# An Antibody Fv Against a Bacterial DUF1330 Domain-Containing Protein

The target was a DUF1330 domain-containing protein from Bacteria, possibly one domain of a longer sequence.

Target sequence: MSAYIIADTHITNPQIYDEYKRQVAPLIAKFGGRFLVRGGHHELLEGSLPVQRLVVIEFPSMQVLKDWYHSPEYAPLLAMRQPAATDHLIAVEGC

Starting antibody Fv, with heavy chain (HC) and light chain (LC) each numbered sequentially from its first residue: VH: QVQLQQSGAEVKKPGESLKISCEASGYTSTKLYIGWVRQMPGKGLEWMGIINVDGSNKRYSPPFQGQVTITADRSITTAYLEWSSLKASDTAMYYCARIQFLLGSGWADPWGQGTLVTVSS VL: DIQMTQSPDSLAVSLGERATINCESSQTVLLNFLGKYNLAWYQQKPGQPPKLLISWASTRESGVPDRFSGSGSGTSFTLTISSLQAEDVAVYYCQQEYLGDLTFGQGTRLEIK

Structure prediction before any mutation:
């Protein structure tokens, strides 16, 4: 059962965030994740949803997603991302 | 300030098991990364691996994969290094250290006092 | 596999004189957004655990005397002690971090000439 990172990112330092993007992609792939949405164009169809940059990452399972997020490999990249952006992240289980 | 206290020196025979500990205190964050470093007599520092104490997620340096087990107990903020069957070549000083990650960089600070493990017939 | 090679393996320097220790990485050391390298230096005095001296190649840690300085770029880094004191007798290690793995140089033993 697949699991998803859904993130809304408000980039505050574009240079650092660009470096983070370069480094995190291979790590996500190593854990079996893939980007389904990576800052693509979005349009509001109904209601109010104040997102700036939307990211969706698919993982093979919630356990794999959590293994990546809490990994020592991700720790330095997390420490790079957090001062470079204001992020809202959730992990959600698929169907 | 973070402090690391390691378990005491050990004298063992080949084939015996051993579990040594590294207890952390004085920190204010739930994100605690403990690394293990081996120093054989008269030799340099060898990186063994790292554990996220909170979630027990870990990574081994390749030479140590399958040779030791790194575990943690979040409830007492303690990391462990374990051998199922010691060899004479495991005789060394073993350090734990908190691995601090800041702005995409990582280094070991502070270090524990070390645990001397002697394996001899 | 990242390798860190220090030179020299050992060094004898007279009190008050300059000591220079070099560290070479097999791969370019990563920069952070502040233009600082992911490279650290440690001091290990006899019978003691290692102590962090320098982070980000050139930032002295709290309590580290001004005579210690770090520099370098790319693959080549240097630790300098501008005026050697007796308490500086130790083994010095450089270290790089990549995705949670630390790689240490083999160490440089510093002694009084």
């Amino acid at each position: 059962m697949s699991a998803y990172i859904i993130a809304d990112t408000h980039i505050t330092n574009p240079q650092i965030y660009d470096e983070y993007k370069r480094q995190v992609a291979p790590l996500i792939a190593k854990f079996g994740g893939r980007f389904l949405v990576r800052g693509g164009h979005h349009e509001l169809l109904e209601g109010s949803l104040p997102v700036q940059r939307l990211v969706v990452i698919e993982f093979p399972s919630m356990q794999v997603l959590k293994d990546w997020y809490h990994s020592p490999e991700y720790a330095p990249l997390l420490a790079m991302r957090q001062p470079a952006a204001t992020d809202h992240l959730i992990a959600v289980e698929g169907c | 300030q973070v402090q690391l206290q390691q378990s005491g020196a050990e004298v063992k025979k080949p084939g015996e098991s051993l579990k040594i500990s590294c207890e952390a205190s004085g920190y204010t964050s739930t994100k605690l990364y403990i690394g293990w470093v081996r120093q054989m007599p008269g030799k340099g520092l060898e990186w063994m691996g790292i554990i996220n104490v909170d979630g027990s997620n870990k990574r081994y340096s390749p030479p140590f994969q399958g040779q030791v087990t790194i575990t943690a107990d979040r409830s007492i903020t303690t990391a462990y290094l374990e051998w199922s069957s010691l060899k004479a070549s495991d005789t060394a000083m073993y350090y734990c250290a908190r691995i601090q990650f800041l702005l995409g960089s990582g280094w070991a600070d502070p270090w524990g006092q070390g645990t001397l493990v002697t394996v001899s017939s | 596999d990242i390798q860190m090679t220090q030179s020299p393996d050992s060094l004898a320097v007279s009190l008050g004189e300059r000591a220079t220790i070099n560290c070479e990485s097999s791969q370019t050391v990563l920069l952070n957004f502040l233009g600082k390298y992911n490279l650290a230096w440690y001091q290990q005095k006899p019978g003691q655990p290692p102590k962090l001296l320098i982070s980000w190649a050139s930032t002295r840690e709290s309590g580290v005397p001004d005579r210690f300085s770090g520099s370098g770029s790319g693959t080549s880094f240097t630790l300098t002690i501008s005026s050697l004191q007796a308490e500086d007798v130790a083994v010095y290690y450089c270290q790089q971090e990549y995705l949670g793995d630390l790689t240490f140089g083999q160490g440089t033993r510093l002694e009084i000439k």

Everything that follows, structures and outcomes alike, was computed by a structure prediction model; none of it has been tested at the bench.

## Heavy-chain loops CDR-H2 and CDR-H3

Trial 1 was the mutation HC Asn57Glu in CDR-H2, and the modelled interaction got weaker. In the starting design, which was the first working design, Asn57 rested against the target's His70, near the end of a helix. The model could not settle on a position for the glutamate that replaced it, so no dependable contact took over. One likely reason is charge: a neutral polar side chain had suited this spot, and glutamate brought a full negative charge to it. The working design stayed as it was.

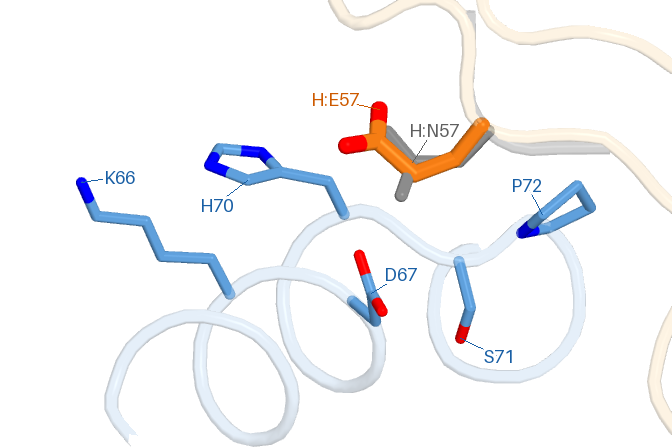
HC Asn57Glu in close-up, old side chain gray, new one orange and target residues Lys66, Asp67, His70, Ser71 and Pro72 blue, with the variant laid onto the earlier design's pose. Throughout, dashed lines are the polar contacts of just the one model drawn; the description keeps to bonds found in a majority of the models.

Trial 2 moved to CDR-H3 with HC Phe101Trp, a mutation that ranked worse. Phe101 had lain against the target's Ala75 and Pro76, two small nonpolar residues in a helix. Tryptophan is also aromatic and nonpolar, but it is larger, and the model did not place it with any confidence. The extra bulk was probably more than this site could take in. Phe101 was kept.

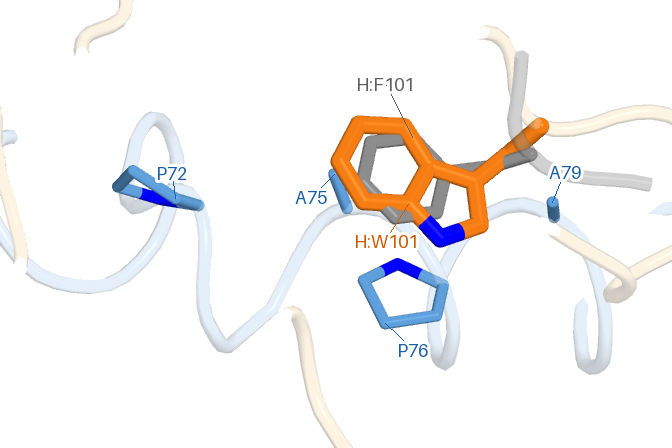
HC Phe101Trp in close-up, with target residues Pro72, Ala75, Pro76 and Ala79.

Trial 3 tested HC Ile50Lys, back in CDR-H2, and the change was predicted to destabilize the complex. Isoleucine had sat against the target's Pro72, one nonpolar surface covering another. The lysine had no reliable modelled position. A charged side chain gains little from a proline and pays a price for leaving water, which may be why it fared worse. The working design still carried Ile50.

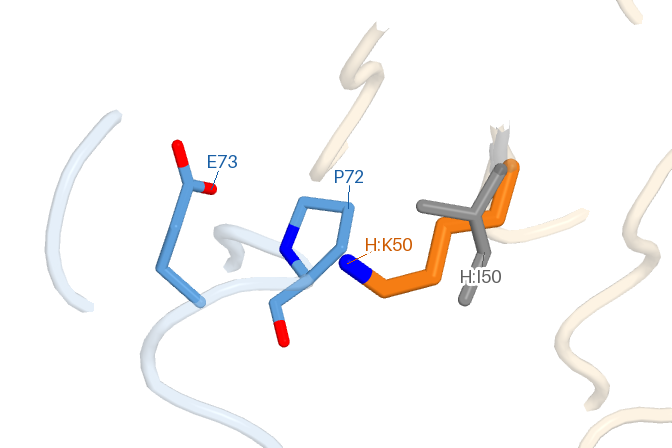
HC Ile50Lys in close-up, with target residues Pro72 and Glu73, the variant laid onto the earlier design's pose.

Trial 4 was HC Gly55Tyr, also in CDR-H2, and the modelled interaction got far stronger. Glycine has no side chain to offer, and at this position it had made no steady contact with the target. The new tyrosine lay against His70, the same target residue that Asn57 touched. Contacts elsewhere shifted too: HC Arg59 now reached Pro72, the backbone of HC Leu103 hydrogen-bonded with the backbone of Ala79, and LC Phe33 met Asn13. The simplest inference is that an aromatic ring filled space beside His70 that had been left open. Tyr55 was carried forward in a new working design.

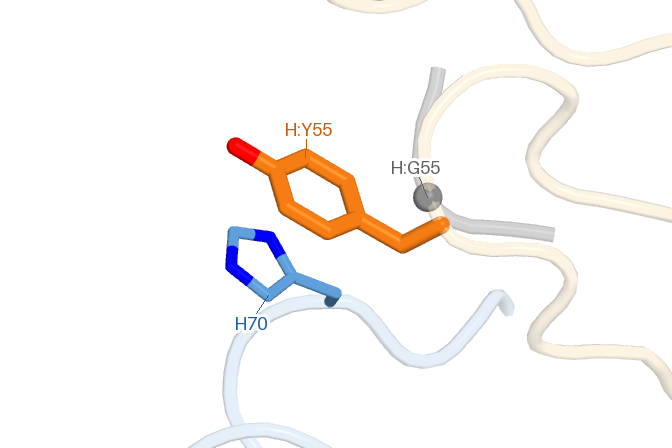
HC Gly55Tyr in close-up, with target residue His70.

Trial 5 went straight back to that position with HC Tyr55Val, and the complex ranked far worse. The valine is nonpolar, but it is much smaller than tyrosine and has no ring, and the model gave it no trustworthy placement against His70. Taken with the previous trial, this suggests that the position calls for a large aromatic side chain, and that a merely greasy one will not do. Tyr55 stayed.

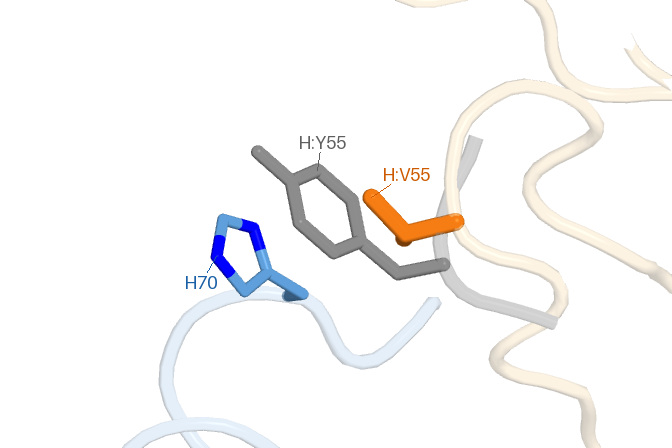
HC Tyr55Val in close-up, with target residue His70.

Trial 6 was HC Arg59Gln, at the far end of CDR-H2, and it left the predicted ranking about where it was. Arg59 had touched the target's Pro72 and Glu73 and formed a salt bridge with Glu73, but it also sat close to Lys30, which carries the same positive charge. Glutamine kept both contacts and gave up the salt bridge. It also removed the repulsion from Lys30, so the loss and the relief may have roughly cancelled. With no gain to bank, the working design kept Arg59.

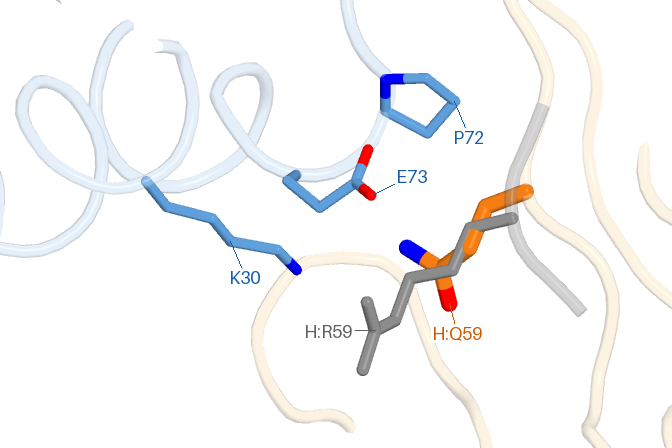
HC Arg59Gln in close-up, with target residues Lys30, Pro72 and Glu73.

## The light-chain side and its neighbors

Trial 7 turned to CDR-L3 with LC Tyr98Asn, and the modelled interaction got weaker. Tyr98 had only grazed the target's Gln23, and asparagine made no lasting contact at all. That small loss hardly seems enough by itself. Other contacts disappeared in the same model, however: the backbone hydrogen bond between HC Leu103 and Ala79, LC Phe33 against Asn13, and LC Glu97 against Pro76. Perhaps the large ring of Tyr98 helped hold the surrounding loops in place, though the contacts alone cannot prove it. Tyr98 was retained.

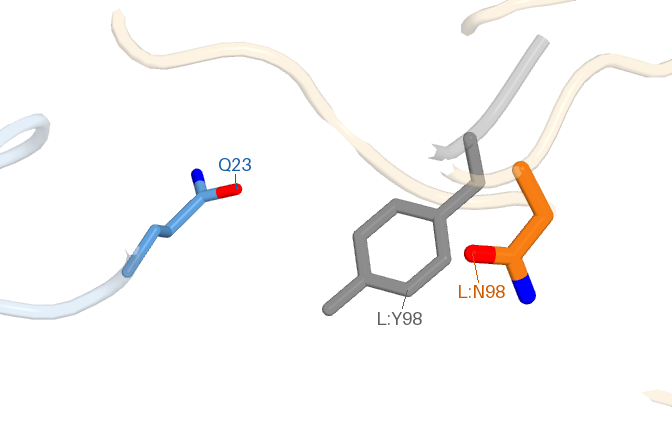
LC Tyr98Asn in close-up, with target residue Gln23.

Trial 8 was LC Leu30Gln in CDR-L1, and the outcome was essentially unchanged. Leucine had made only marginal contact with Gln23. The glutamine formed a hydrogen bond to that same residue, a polar pairing that looks attractive on paper. It may have brought little net benefit because both partners could bond to water just as well when apart. The working design kept Leu30.

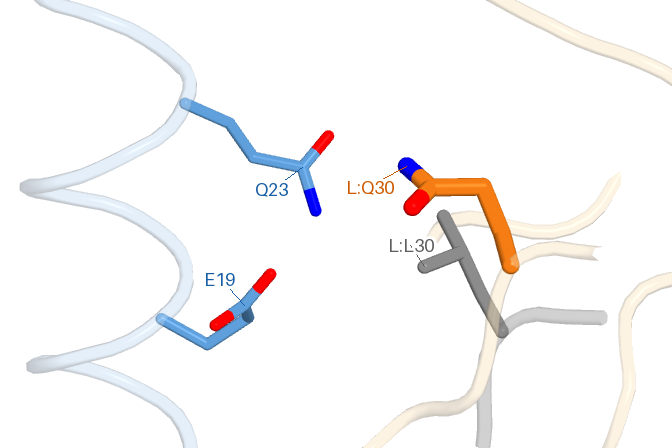
LC Leu30Gln in close-up, with target residues Glu19 and Gln23.

Trial 9 returned to CDR-H3 with HC Leu102Val, which ranked about level with the working design. Both the old and the new side chain touched the target's Ala79 only lightly. The neighboring Leu103 lost its backbone hydrogen bond with Ala79 in this model, yet the ranking did not follow it down. Exchanging one nonpolar side chain for a slightly smaller one probably mattered little where contact was so slight. Leu102 remained.

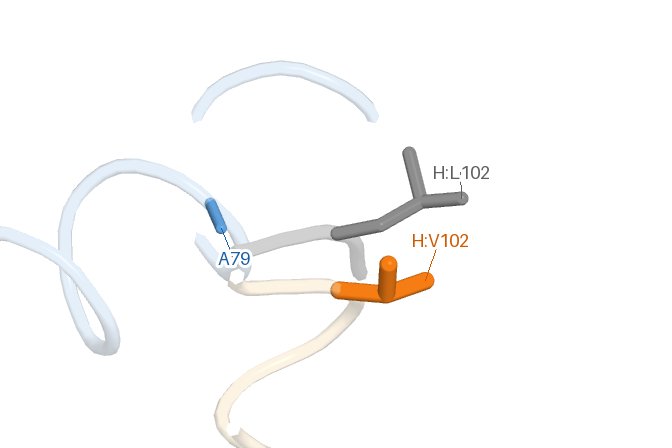
HC Leu102Val in close-up, with target residue Ala79.

Trial 10 was LC Asn32Ser in CDR-L1, and it was predicted to stabilize the complex by a large margin. Nothing about the serine's own contacts accounts for this: asparagine had brushed Ile16, and serine had no steady contact with the target. The change showed next door, where LC Phe33 gained contact with the target's Glu19 and Met80, both in helices, and gave up Asn13. A smaller residue at position 32 may have let Phe33 settle more deeply against the helices, but that is an inference from the neighbor's behavior. Ser32 joined Tyr55 in the new working design.

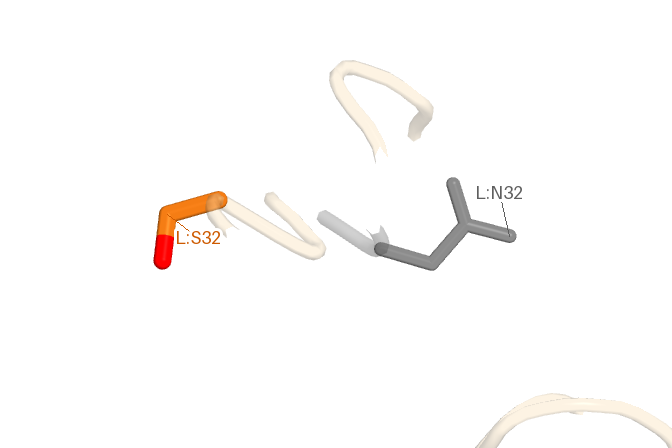
LC Asn32Ser in close-up, the old binder laid onto the new pose, with no target residue close enough to be drawn.

## Heavy-chain contacts revisited

Trial 11 was HC Phe101Ile in CDR-H3, and the modelled interaction got far weaker. Isoleucine still lay against Ala75 and Pro76, so the direct contacts looked intact. Around it, though, HC Lys31 lost Leu78, HC Leu103 lost its backbone hydrogen bond with Ala79, and LC Glu97 lost Pro76. The missing aromatic ring is the likely culprit, since isoleucine covers less surface and may support its neighbors less well. Set beside the tryptophan trial, this points to phenylalanine as the best size among the three tried. Phe101 was kept.

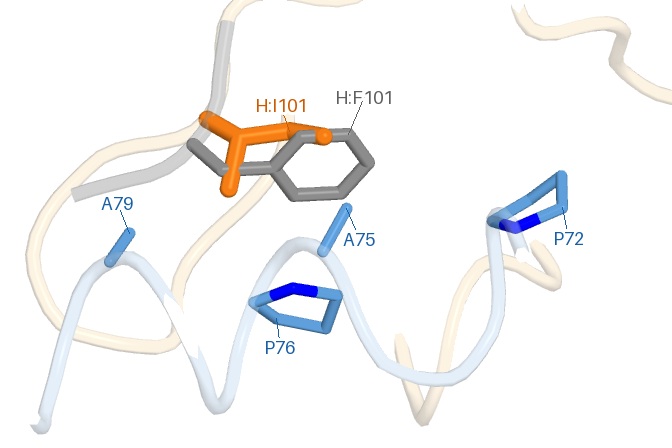
HC Phe101Ile in close-up, with target residues Pro72, Ala75, Pro76 and Ala79.

Trial 12 was HC Ile50Leu, a quiet-looking mutation in CDR-H2, and it ranked worse. Leucine is as nonpolar as isoleucine and of the same size, and it kept the contact with Pro72. The listed contacts therefore do not explain the drop. The two side chains do branch differently, so shape may matter here as well as greasiness. Ile50 held its place.

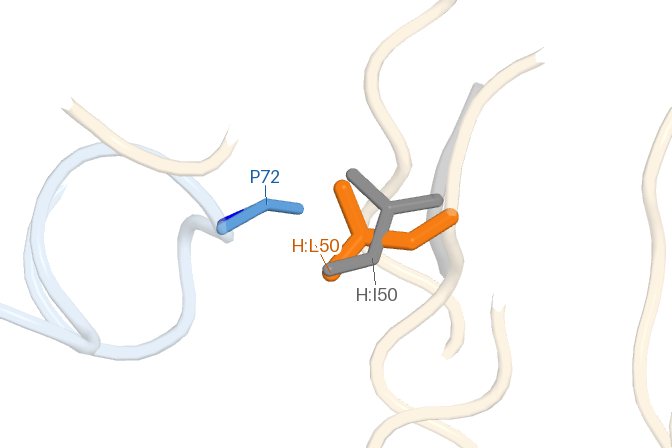
HC Ile50Leu in close-up, with target residue Pro72.

Trial 13 was HC Leu102Ile in CDR-H3, and the prediction barely moved. As with valine earlier, the new side chain made the same faint contact with Ala79 that leucine had made. Three nonpolar side chains had now given much the same result, which fits a position at the margin of the interface. The working design kept Leu102.

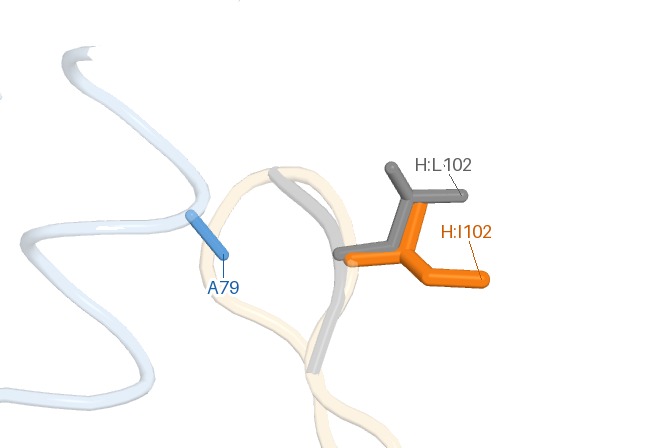
HC Leu102Ile in close-up, with target residue Ala79.

Trial 14 was HC Leu103Met, one residue further along the loop, and again the ranking was roughly unchanged. Leu103 had pressed against Pro83, while its backbone hydrogen-bonded with that of Ala79. Methionine held on to Pro83 and added Ile16, but the backbone hydrogen bond was no longer seen. Both side chains are nonpolar and similar in bulk, which probably explains why one served about as well as the other. Leu103 stayed.

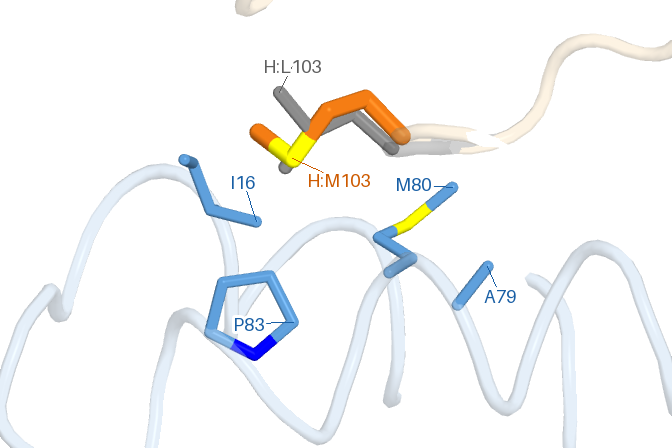
HC Leu103Met in close-up, with target residues Ile16, Ala79, Met80 and Pro83.

Trial 15 was HC Lys31Asn in CDR-H1, and it was predicted to destabilize the complex. Lys31 had lain along the target's Leu78, where the long carbon chain of a lysine can cover a nonpolar neighbor despite the charge at its tip. Asparagine, shorter and more polar, lost Leu78 and made only passing contact with His70. HC Tyr33 picked up Pro72 in the same model, but that did not make up the difference. Length was probably what the asparagine lacked. Lys31 was retained.

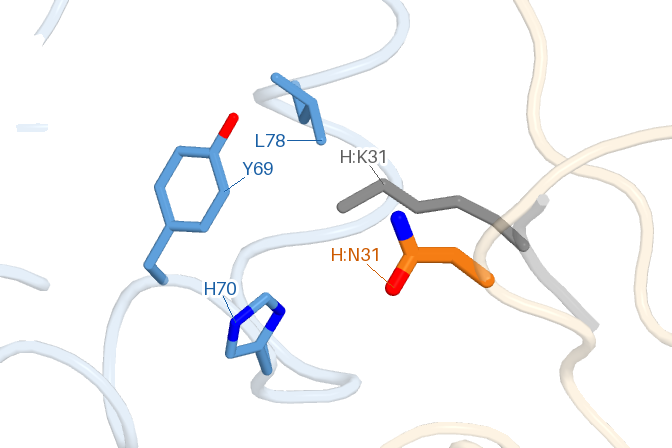
HC Lys31Asn in close-up, with target residues Tyr69, His70 and Leu78.

## CDR-L1 at the target helices

Trial 16 was LC Phe33Tyr, and the complex ranked better. Phe33 had touched Gln15, Ile16, Glu19 and Met80, and the tyrosine kept all of these except Gln15. With one contact fewer and none added, the list does not explain the improvement. Tyrosine keeps the aromatic ring and adds a polar hydroxyl, which may be at ease where nonpolar Ile16 and Met80 sit beside charged Glu19. Tyr33 entered the working design.

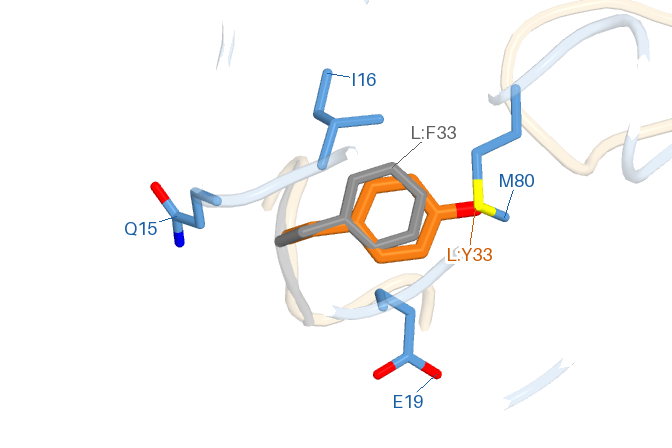
LC Phe33Tyr in close-up, with target residues Gln15, Ile16, Glu19 and Met80.

## The assembled interface

The best design overall was therefore the starting antibody with three mutations: HC Gly55Tyr, LC Asn32Ser and LC Phe33Tyr. It was predicted to form a far more stable complex than the start, and the model was confident of the interface.

Final design: VH: QVQLQQSGAEVKKPGESLKISCEASGYTSTKLYIGWVRQMPGKGLEWMGIINVDYSNKRYSPPFQGQVTITADRSITTAYLEWSSLKASDTAMYYCARIQFLLGSGWADPWGQGTLVTVSS VL: DIQMTQSPDSLAVSLGERATINCESSQTVLLSYLGKYNLAWYQQKPGQPPKLLISWASTRESGVPDRFSGSGSGTSFTLTISSLQAEDVAVYYCQQEYLGDLTFGQGTRLEIK

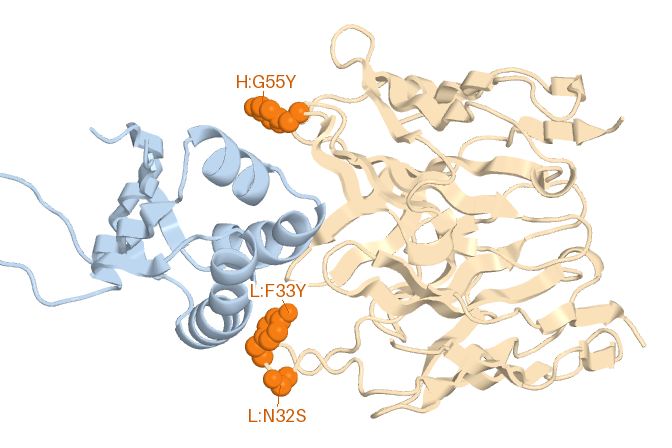
The whole final complex, target pale blue and binder pale orange, with the side chains that differ from the start shown as orange spheres.

## What this target wants from a binder

The predictions favor a binder that covers the target's helical surface from His70 to Pro83 with its heavy chain, while CDR-L1 reaches across to Ile16 and Glu19.

The clearest lesson concerns HC position 55, which wants a large aromatic side chain against His70. Tyrosine did far better there than either glycine or valine. HC position 101, facing Ala75 and Pro76, favors phenylalanine: tryptophan ranked worse and isoleucine far worse. HC position 50, against Pro72, wants isoleucine; a charged lysine is best avoided, and even leucine cost something. Position 57, near His70, did better with neutral asparagine than with negative glutamate, and position 31 favors a long lysine that can reach Leu78 over a short asparagine.

On the light chain, position 33 wants an aromatic residue among Ile16, Glu19 and Met80, with tyrosine ahead of phenylalanine. Serine beside it at position 32 was strongly favored over asparagine, though probably through its effect on position 33. Tyrosine at position 98 is worth keeping, even though it hardly meets the target.

Other positions look forgiving. HC 102 accepted leucine, valine or isoleucine, HC 103 accepted leucine or methionine, and LC 30 accepted leucine or glutamine. At HC 59, glutamine matched arginine, so the salt bridge with Glu73 does not appear essential while Lys30 sits close by.

Two habits of thought are worth taking away. A new hydrogen bond or a preserved contact did not guarantee a better prediction, and some of the largest shifts came with changes in neighboring residues. For this target, the predictions favor well-fitted aromatic and nonpolar side chains at the center, and caution about placing new charge there.